# Pairing a Minibinder with a Strand and a Hydrophobic Patch

The surface covered here belongs to a FAD binding domain-containing protein from Actinomycetes. It consists of an exposed strand edge bearing arginines and, beside it, a largely hydrophobic patch bordered by short helices.

Target sequence: GDLPPALLALEATVLLVSVRGEREVPLADYFTGYRETVREPDELIRAVRVPLPSPPLVAFHKVAKRRFDDISGVAIGFALDVVDGTVRRPRIGLGGVAATPIRAVATEAALEGRPWNEETVAAAAAVLREEGTPIDDMRASAAYRSAMLGNALLRFAWEAEVPDE

Starting minibinder: MAEFEFPDDDDLEIVEWDPDATYMEAHLDVKEDDDGDPIYYVTIYIKGKVRVFRIDPDNVDEQIFEIAAEVLIYLARR

This is the structural model for those sequences.
């Protein structure tokens, strides 16, 4: 199914239930491939949980292509904290750039522990443009989506009023 | 994408404040109507508030994720 990347950024978990009992799976581990998940045929999704407290800086962006009022573009969730000018616990969820929703782990690493400023954001945006894999059936759309990812991070930082150096 | 709108709270049980909550949750429930037919709900639990959304039994998994994303993100921005 279509899973919003924002839930990945908020570190959501999925509670699965069956006659055998319940298990809770991090959303980051839930999808295993195109239309494939860890859910067994006899399990139901009982709940989707988001941990509290919520991160102080959060944003969600969707760039949709109109084909039939469906979501058919790039979706991005951002969540992070800034403590004494330093990025803490950046989490970035991506949709529309791979067979599954994914965490932008390389971009997260580029942000973690770095000063929250324009230089860091520009470097992380360059990393983000290379994250994910093109979907083979829309090569031109894949290049467009990669560009939109980088611009979304720049927008997030601008809207969060990141200081100049 | 079309934004998800909150319905009225006309069928909701008012939930007391839970100061110990460590998560927000979108929870699947199933009840029967007066004729014994199943009705599917997604219930949002967040800090002593409950919101209930009746859903289509087709493609329940996708709907719970969609509702969770729209509602929980909206509430998390607060």
């Amino acid at each position: 199914g279509d899973l919003p990347p924002a839930l990945l950024a908020l570190e959501a978990t999925v509670l699965l239930v069956s006659v055998r009992g319940e298990r809770e799976v991090p959303l980051a581990d839930y999808f295993t491939g195109y239309r494939e998940t860890v859910r067994e045929p006899d399990e139901l999704i009982r709940a989707v949980r988001v941990p509290l407290p919520s991160p102080p800086l959060v944003a969600f962006h969707k760039v949709a292509k109109r084909r039939f009022d469906d979501i058919s573009g790039v979706a991005i969730g951002f969540a992070l904290d800034v403590v004494d000018g330093t990025v803490r616990r950046p989490r970035i969820g991506l949709g529309g750039v791979a067979a599954t929703p994914i965490r932008a782990v390389a971009t997260e690493a580029a942000l973690e522990g770095r000063p929250w400023n324009e230089e860091t954001v520009a470097a992380a945006a360059a990393v983000l443009r290379e994250e994910g894999t093109p979907i083979d059936d829309m090569r031109a759309s894949a290049a467009y989506r990669s560009a939109m990812l980088g611009n979304a991070l720049l927008r997030f930082a601008w809207e969060a009023e990141v200081p100049d150096e | 994408m079309a934004e998800f709108e909150f319905p009225d709270d006309d069928d909701l049980e008012i939930v007391e404040w839970d100061p110990d909550a460590t998560y927000m949750e979108a929870h699947l429930d199933v009840k029967e109507d007066d004729d014994g037919d199943p009705i599917y709900y997604v219930t949002i639990y967040i800090k002593g508030k409950v919101r209930v959304f009746r859903i289509d039994p087709d493609n329940v998994d996708e709907q719970i994720f969609e509702i969770a994303a729209e509602v929980l993100i909206y509430l998390a921005r607060r």

The binder's first strand, residues 23–29, pairs with the target strand around Arg46–Val50, while its helix lays Ile64, Phe65, Ala68, Ala69, Leu72 and Ile73 across the patch. Each candidate carries binder mutations made in the current lead, the best design so far. All structures and effects are computed predictions, and real binding may differ.

## 1. Ala68→Ile + Ile73→Gly

Ala68→Ile + Ile73→Gly is predicted to be highly unfavorable for binding. In the starting design, Ala68 rests on target Val48 and Ile73 on target Ala6, but the candidate cannot be placed reliably. Isoleucine may crowd a tight site, and glycine may loosen the helix.

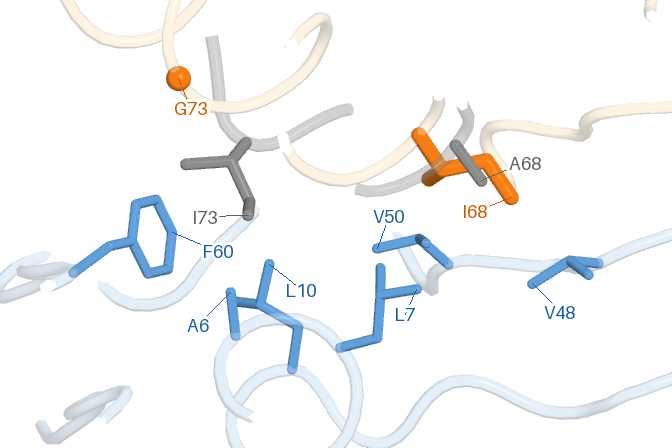
Ala68→Ile + Ile73→Gly near target Ala6, Val48 and Phe60, with old side chains gray, new ones orange and target residues blue. Throughout, dashed lines are the polar contacts of just the one model drawn; the description keeps to bonds found in a majority of the models.

## 2. Ala76→Leu

Against the current lead, Ala76→Leu raises predicted affinity. Alanine only grazes target Ser54, whereas leucine reaches target Leu10, Ser54, Val58 and Phe60, apparently filling unused hydrophobic space. Binder Leu72 also gains contact with target Leu10. The mutation is carried forward.

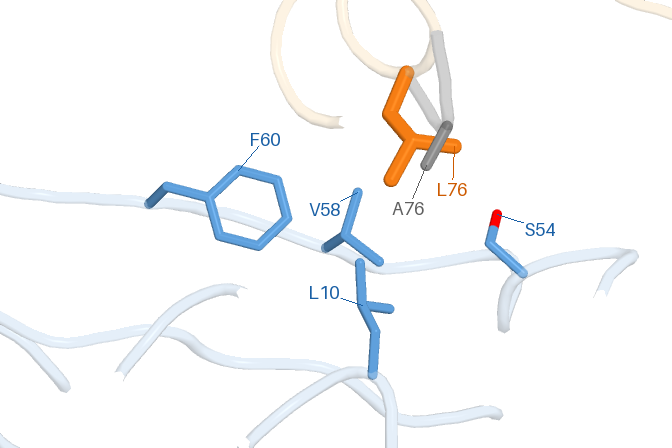
Ala76→Leu with target Leu10, Ser54, Val58 and Phe60.

## 3. Ile64→Leu + Phe65→Ile

With Ile64→Leu + Phe65→Ile, modelled binding drops. Leu64 keeps the same partners. The Phe65 ring, however, spans target Leu7, Val14, Leu27, Tyr30, Phe31, Ile45 and Val48, of which isoleucine retains only Tyr30 and Ile45. An underfilled pocket is the likely cause, though the mutations are not tested apart.

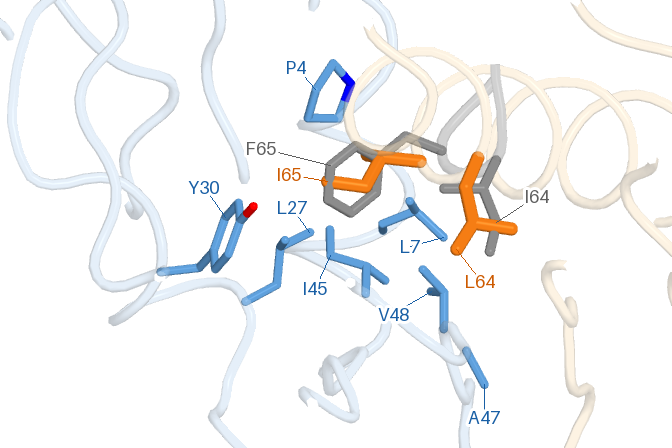
Ile64→Leu + Phe65→Ile near target Leu27, Tyr30, Ile45 and Val48.

## 4. Ala69→Glu + Leu72→Val

If Ala69→Glu + Leu72→Val is introduced, the predicted verdict is improvement. Ala69 touches target Leu3 and Leu7; glutamate lies along target Pro4–Leu7 and hydrogen-bonds to the backbone of Ala6 and Leu7. These residues begin a helix, where free amide groups and the helix dipole suit a carboxylate. The smaller Val72 keeps target Leu10 but gives up Val50. Credit belongs to the pair, and both enter the current lead.

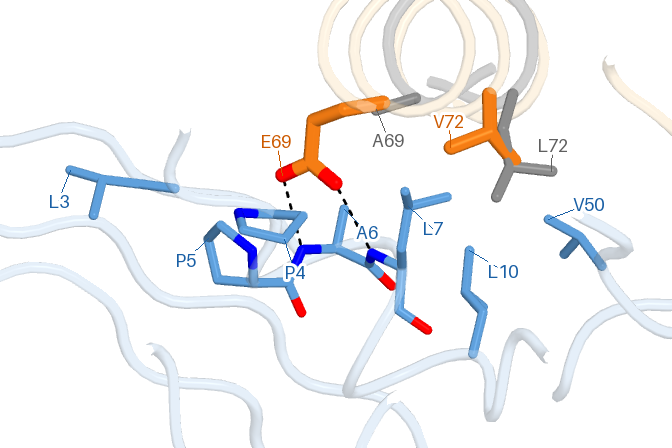
Ala69→Glu + Leu72→Val with target Leu3–Leu7, Leu10 and Val50.

## 5. Glu25→Tyr

The binder's strand receives Glu25→Tyr, and the computed outcome is essentially no change. Tyrosine gives up a salt bridge to target Arg49 and contact with target Ala47, but still leans on the arginine, which may compensate. The current lead keeps glutamate.

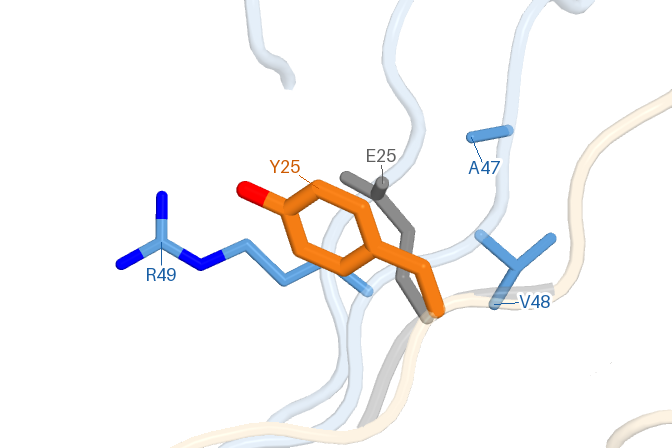
Glu25→Tyr beside target Ala47, Val48 and Arg49.

## 6. Met24→Asn + Glu66→Pro

The predicted effect of Met24→Asn + Glu66→Pro is strongly unfavorable. Asn24 preserves the backbone hydrogen bond to target Val50 but loses methionine's packing against it. Pro66 removes a like-charge encounter with target Asp2, yet proline cannot donate a helical hydrogen bond. Distortion could explain why, farther along, Val72 leaves target Leu10 and Leu76 leaves target Ser54. Either mutation may be responsible.

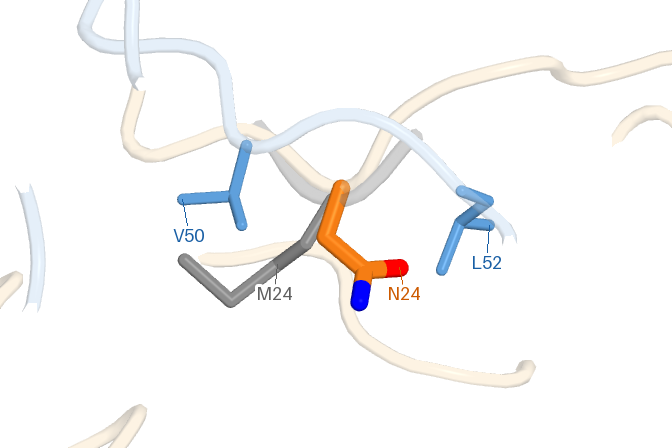
Met24→Asn with target Val50 and Leu52.

## 7. Asp61→Phe + Ile64→Val

Asp61→Phe + Ile64→Val keeps predicted affinity near baseline. Phe61 replaces a salt bridge to target Arg39 with packing on that residue and still touches target Ile45. The shorter Val64 retains target Val48 but loses Ile45. Added ring surface may offset the losses; neither mutation is adopted.

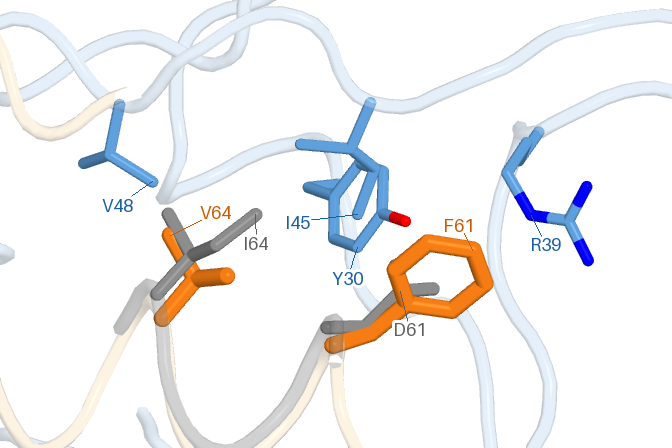
Asp61→Phe + Ile64→Val near target Arg39, Ile45 and Val48.

## 8. Asn59→Leu

With Asn59→Leu, binding falls in the model. Neither residue makes lasting contact with the target from this loop ahead of the binder's helix, so the contacts offer no explanation. The current lead stands.

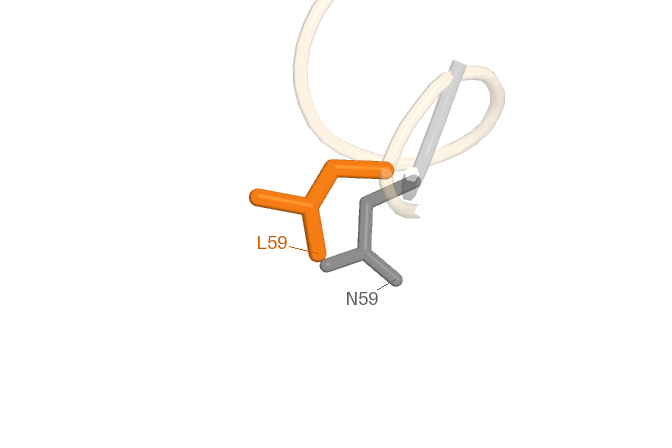
Asn59→Leu, with no target residue close enough to be drawn.

## 9. Phe65→Tyr + Glu66→Asp

If Phe65→Tyr + Glu66→Asp is introduced, impairment is expected. Tyr65 loses target Val14, Leu27, Tyr30, Ile45 and Val48, touching only Pro4 and Phe31. Asp66 merely brushes target Asp2. A hydroxyl poorly accommodated in the nonpolar pocket is a plausible cause, although aspartate is also a weaker helix former than glutamate.

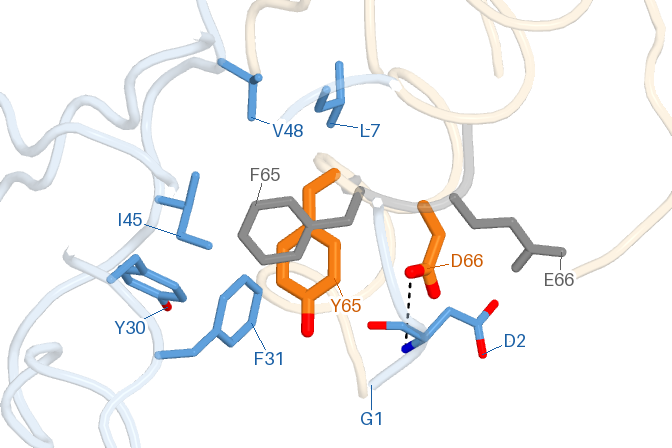
Phe65→Tyr + Glu66→Asp near target Asp2, Tyr30, Phe31, Ile45 and Val48.

## 10. Glu62→Leu + Ile73→Glu

The helix receives Glu62→Leu + Ile73→Glu, and the predicted outcome is a decline. Position 62 only skims the target's N-terminus in either form. Glu73 keeps isoleucine's partners, target Ala6 and Phe60, and adds a salt bridge to target Lys62. That bridge may not repay the cost of placing a charge against nonpolar groups, but an exposed Leu62 could also contribute.

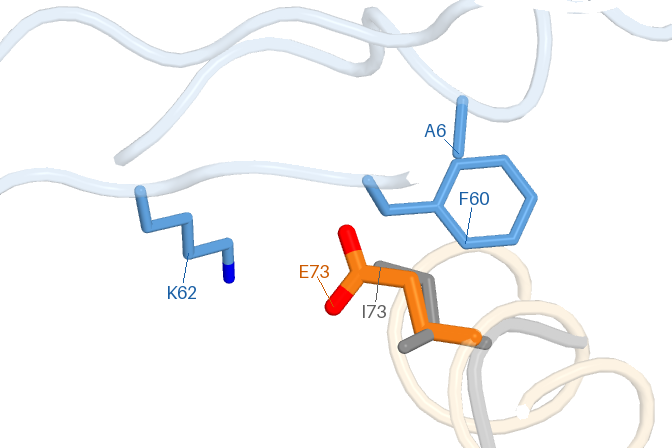
Ile73→Glu with target Ala6, Phe60 and Lys62.

## 11. Thr22→Asp + Glu69→Asn

Thr22→Asp + Glu69→Asn is predicted to be neutral for binding. Position 22 holds target Leu52 through a backbone hydrogen bond, which survives. Asn69 packs less widely than glutamate but still hydrogen-bonds to the backbone of target Ala6 and Leu7, suggesting that an acceptor matters more than a full charge. The current lead is unchanged.

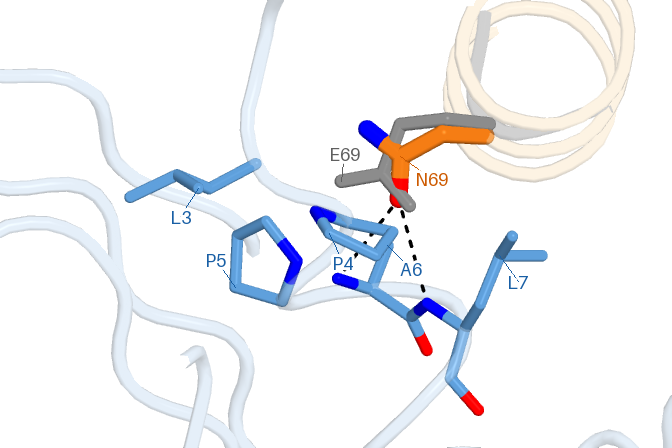
Glu69→Asn beside target Leu3–Leu7.

## 12. Tyr23→Phe + Glu66→Ala

Relative to the current lead, Tyr23→Phe + Glu66→Ala leaves computed affinity about level. Phe23 rests on target Arg49 as tyrosine does, so the hydroxyl appears dispensable. Ala66 removes the negative charge near target Asp2 with no evident benefit. Neither is kept.

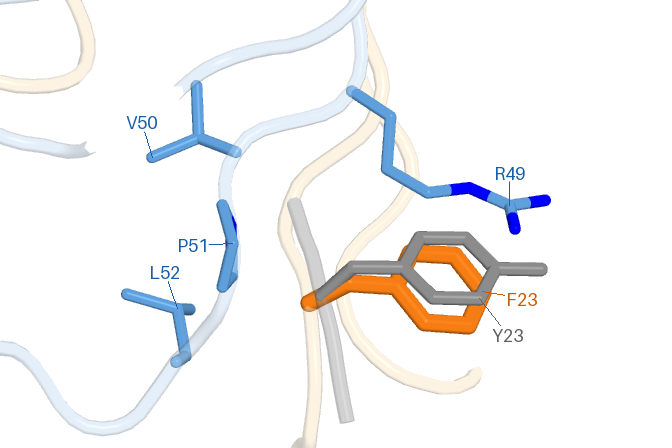
Tyr23→Phe beside target Arg49–Leu52.

## 13. Glu69→Arg

With Glu69→Arg, modelled binding weakens. Arginine touches only target Leu3, abandoning the packing along Pro4–Leu7 and the hydrogen bonds to Ala6 and Leu7. This single mutation supports the helix-capping interpretation: a positively charged donor is a poor match for exposed backbone amides.

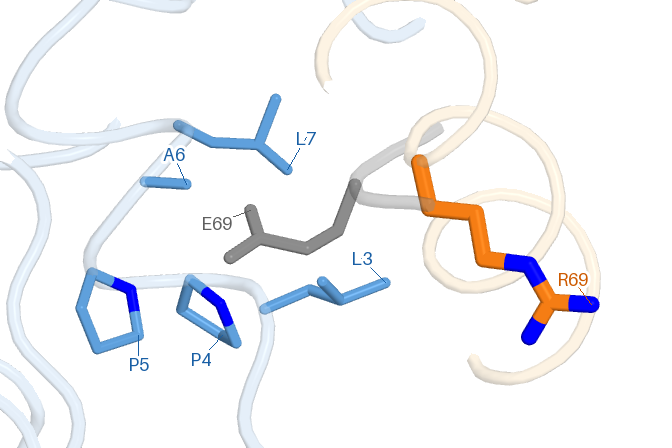
Glu69→Arg beside target Leu3–Leu7.

## 14. Glu25→Leu + Glu69→Lys

If Glu25→Leu + Glu69→Lys is introduced, the forecast is severe impairment, and no dependable bound arrangement emerges. Leucine cannot form Glu25's salt bridge with target Arg49, and lysine cannot accept hydrogen bonds from target Ala6 and Leu7. The results with Tyr25 and Arg69 cast more suspicion on lysine, though the two losses may compound.

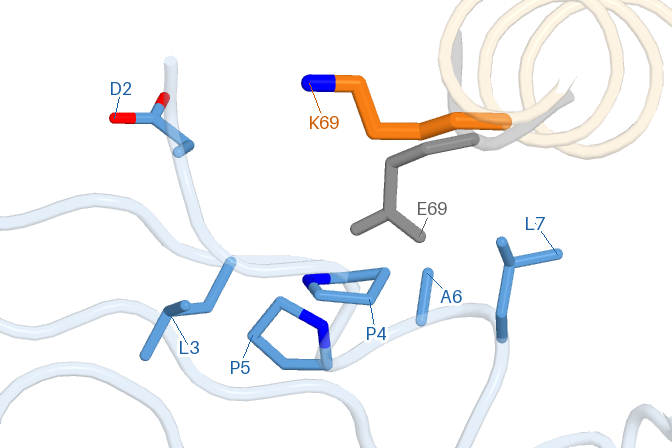
Glu69→Lys near target Asp2–Leu7.

## 15. Tyr23→Glu + His27→Arg

The strand receives Tyr23→Glu + His27→Arg, and the predicted outcome is an improvement. Glu23 keeps tyrosine's packing on target Arg49 and adds a salt bridge, so that it joins Glu25 in pairing with this arginine. Arg27 still lies against target Arg46 but exchanges histidine's hydrogen bond for a like-charge approach, perhaps tempered by binder Asp29. The new bridge is the more obvious gain, although it is not isolated. Both mutations join the current lead.

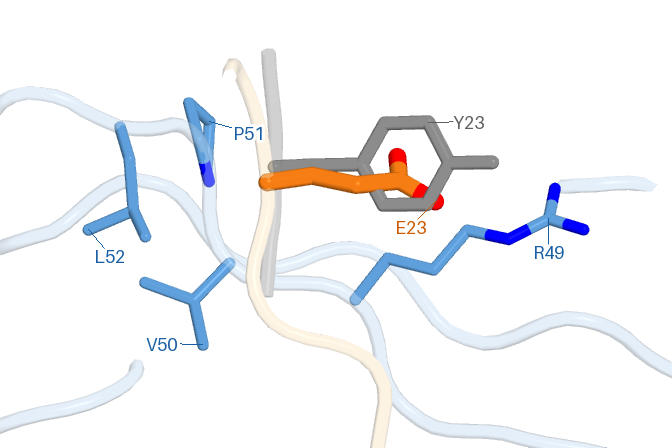
Tyr23→Glu beside target Arg49–Leu52.

## 16. Asp34→Glu

The computed effect of Asp34→Glu is neutral. The mutation preserves the charge in a binder loop that has no persistent target contact before or after, and it is not carried forward.

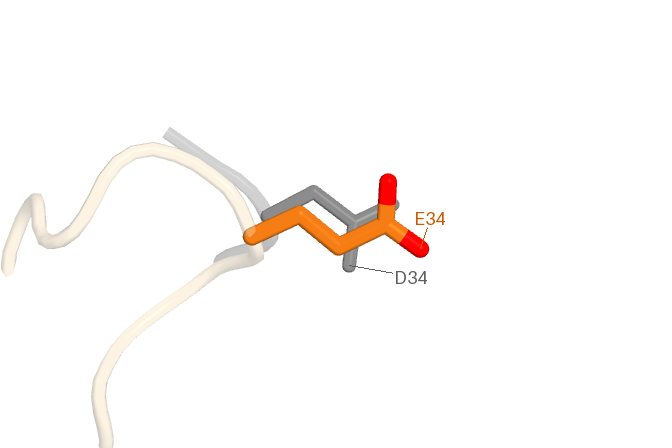
Asp34→Glu, with no target residue within drawing range.

## What the target asks of a binder

The best design, from candidate 15, combines Tyr23→Glu + His27→Arg + Ala69→Glu + Leu72→Val + Ala76→Leu. It is predicted to bind far better than the start, with a confidently modelled interface.

Final sequence: MAEFEFPDDDDLEIVEWDPDATEMEARLDVKEDDDGDPIYYVTIYIKGKVRVFRIDPDNVDEQIFEIAEEVVIYLLRR

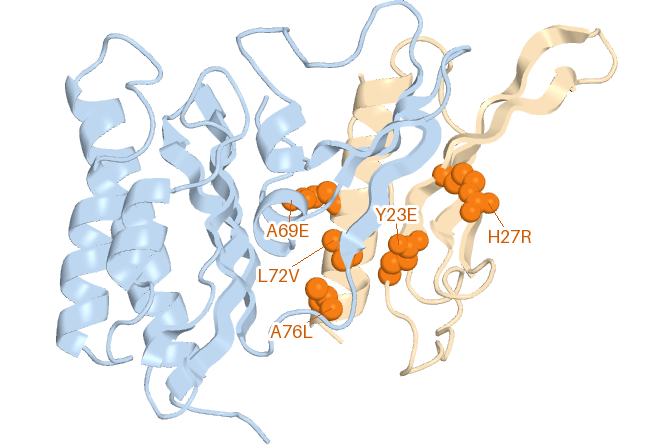
The final complex, with the target pale blue, the binder pale orange and side chains that differ from the start as orange spheres.

The predictions favor a binder strand whose backbone, at positions 22, 24, 26 and 28, pairs with target Leu52, Val50, Val48 and Arg46. Acidic side chains complement the target's arginines: Glu23 and Glu25 meet Arg49, Asp29 meets Arg46, and Asp61 meets Arg39. The bridges at 25 and 61 appear replaceable by aromatic packing.

On the binder's helix, the predictions favor phenylalanine at 65 in the pocket around target Tyr30, Ile45 and Val48, leucine at 76 against target Leu10 and Phe60, and aliphatic residues at 64, 72 and 73. Position 69 is best served by a hydrogen-bond acceptor, glutamate or asparagine, facing the backbone of target Ala6 and Leu7.

They disfavor a positive charge at 69 and leucine at 59. On the evidence of paired mutations only, they also caution against isoleucine or tyrosine at 65, added bulk at 68, glycine or glutamate at 73, asparagine in place of Met24, and proline within the helix.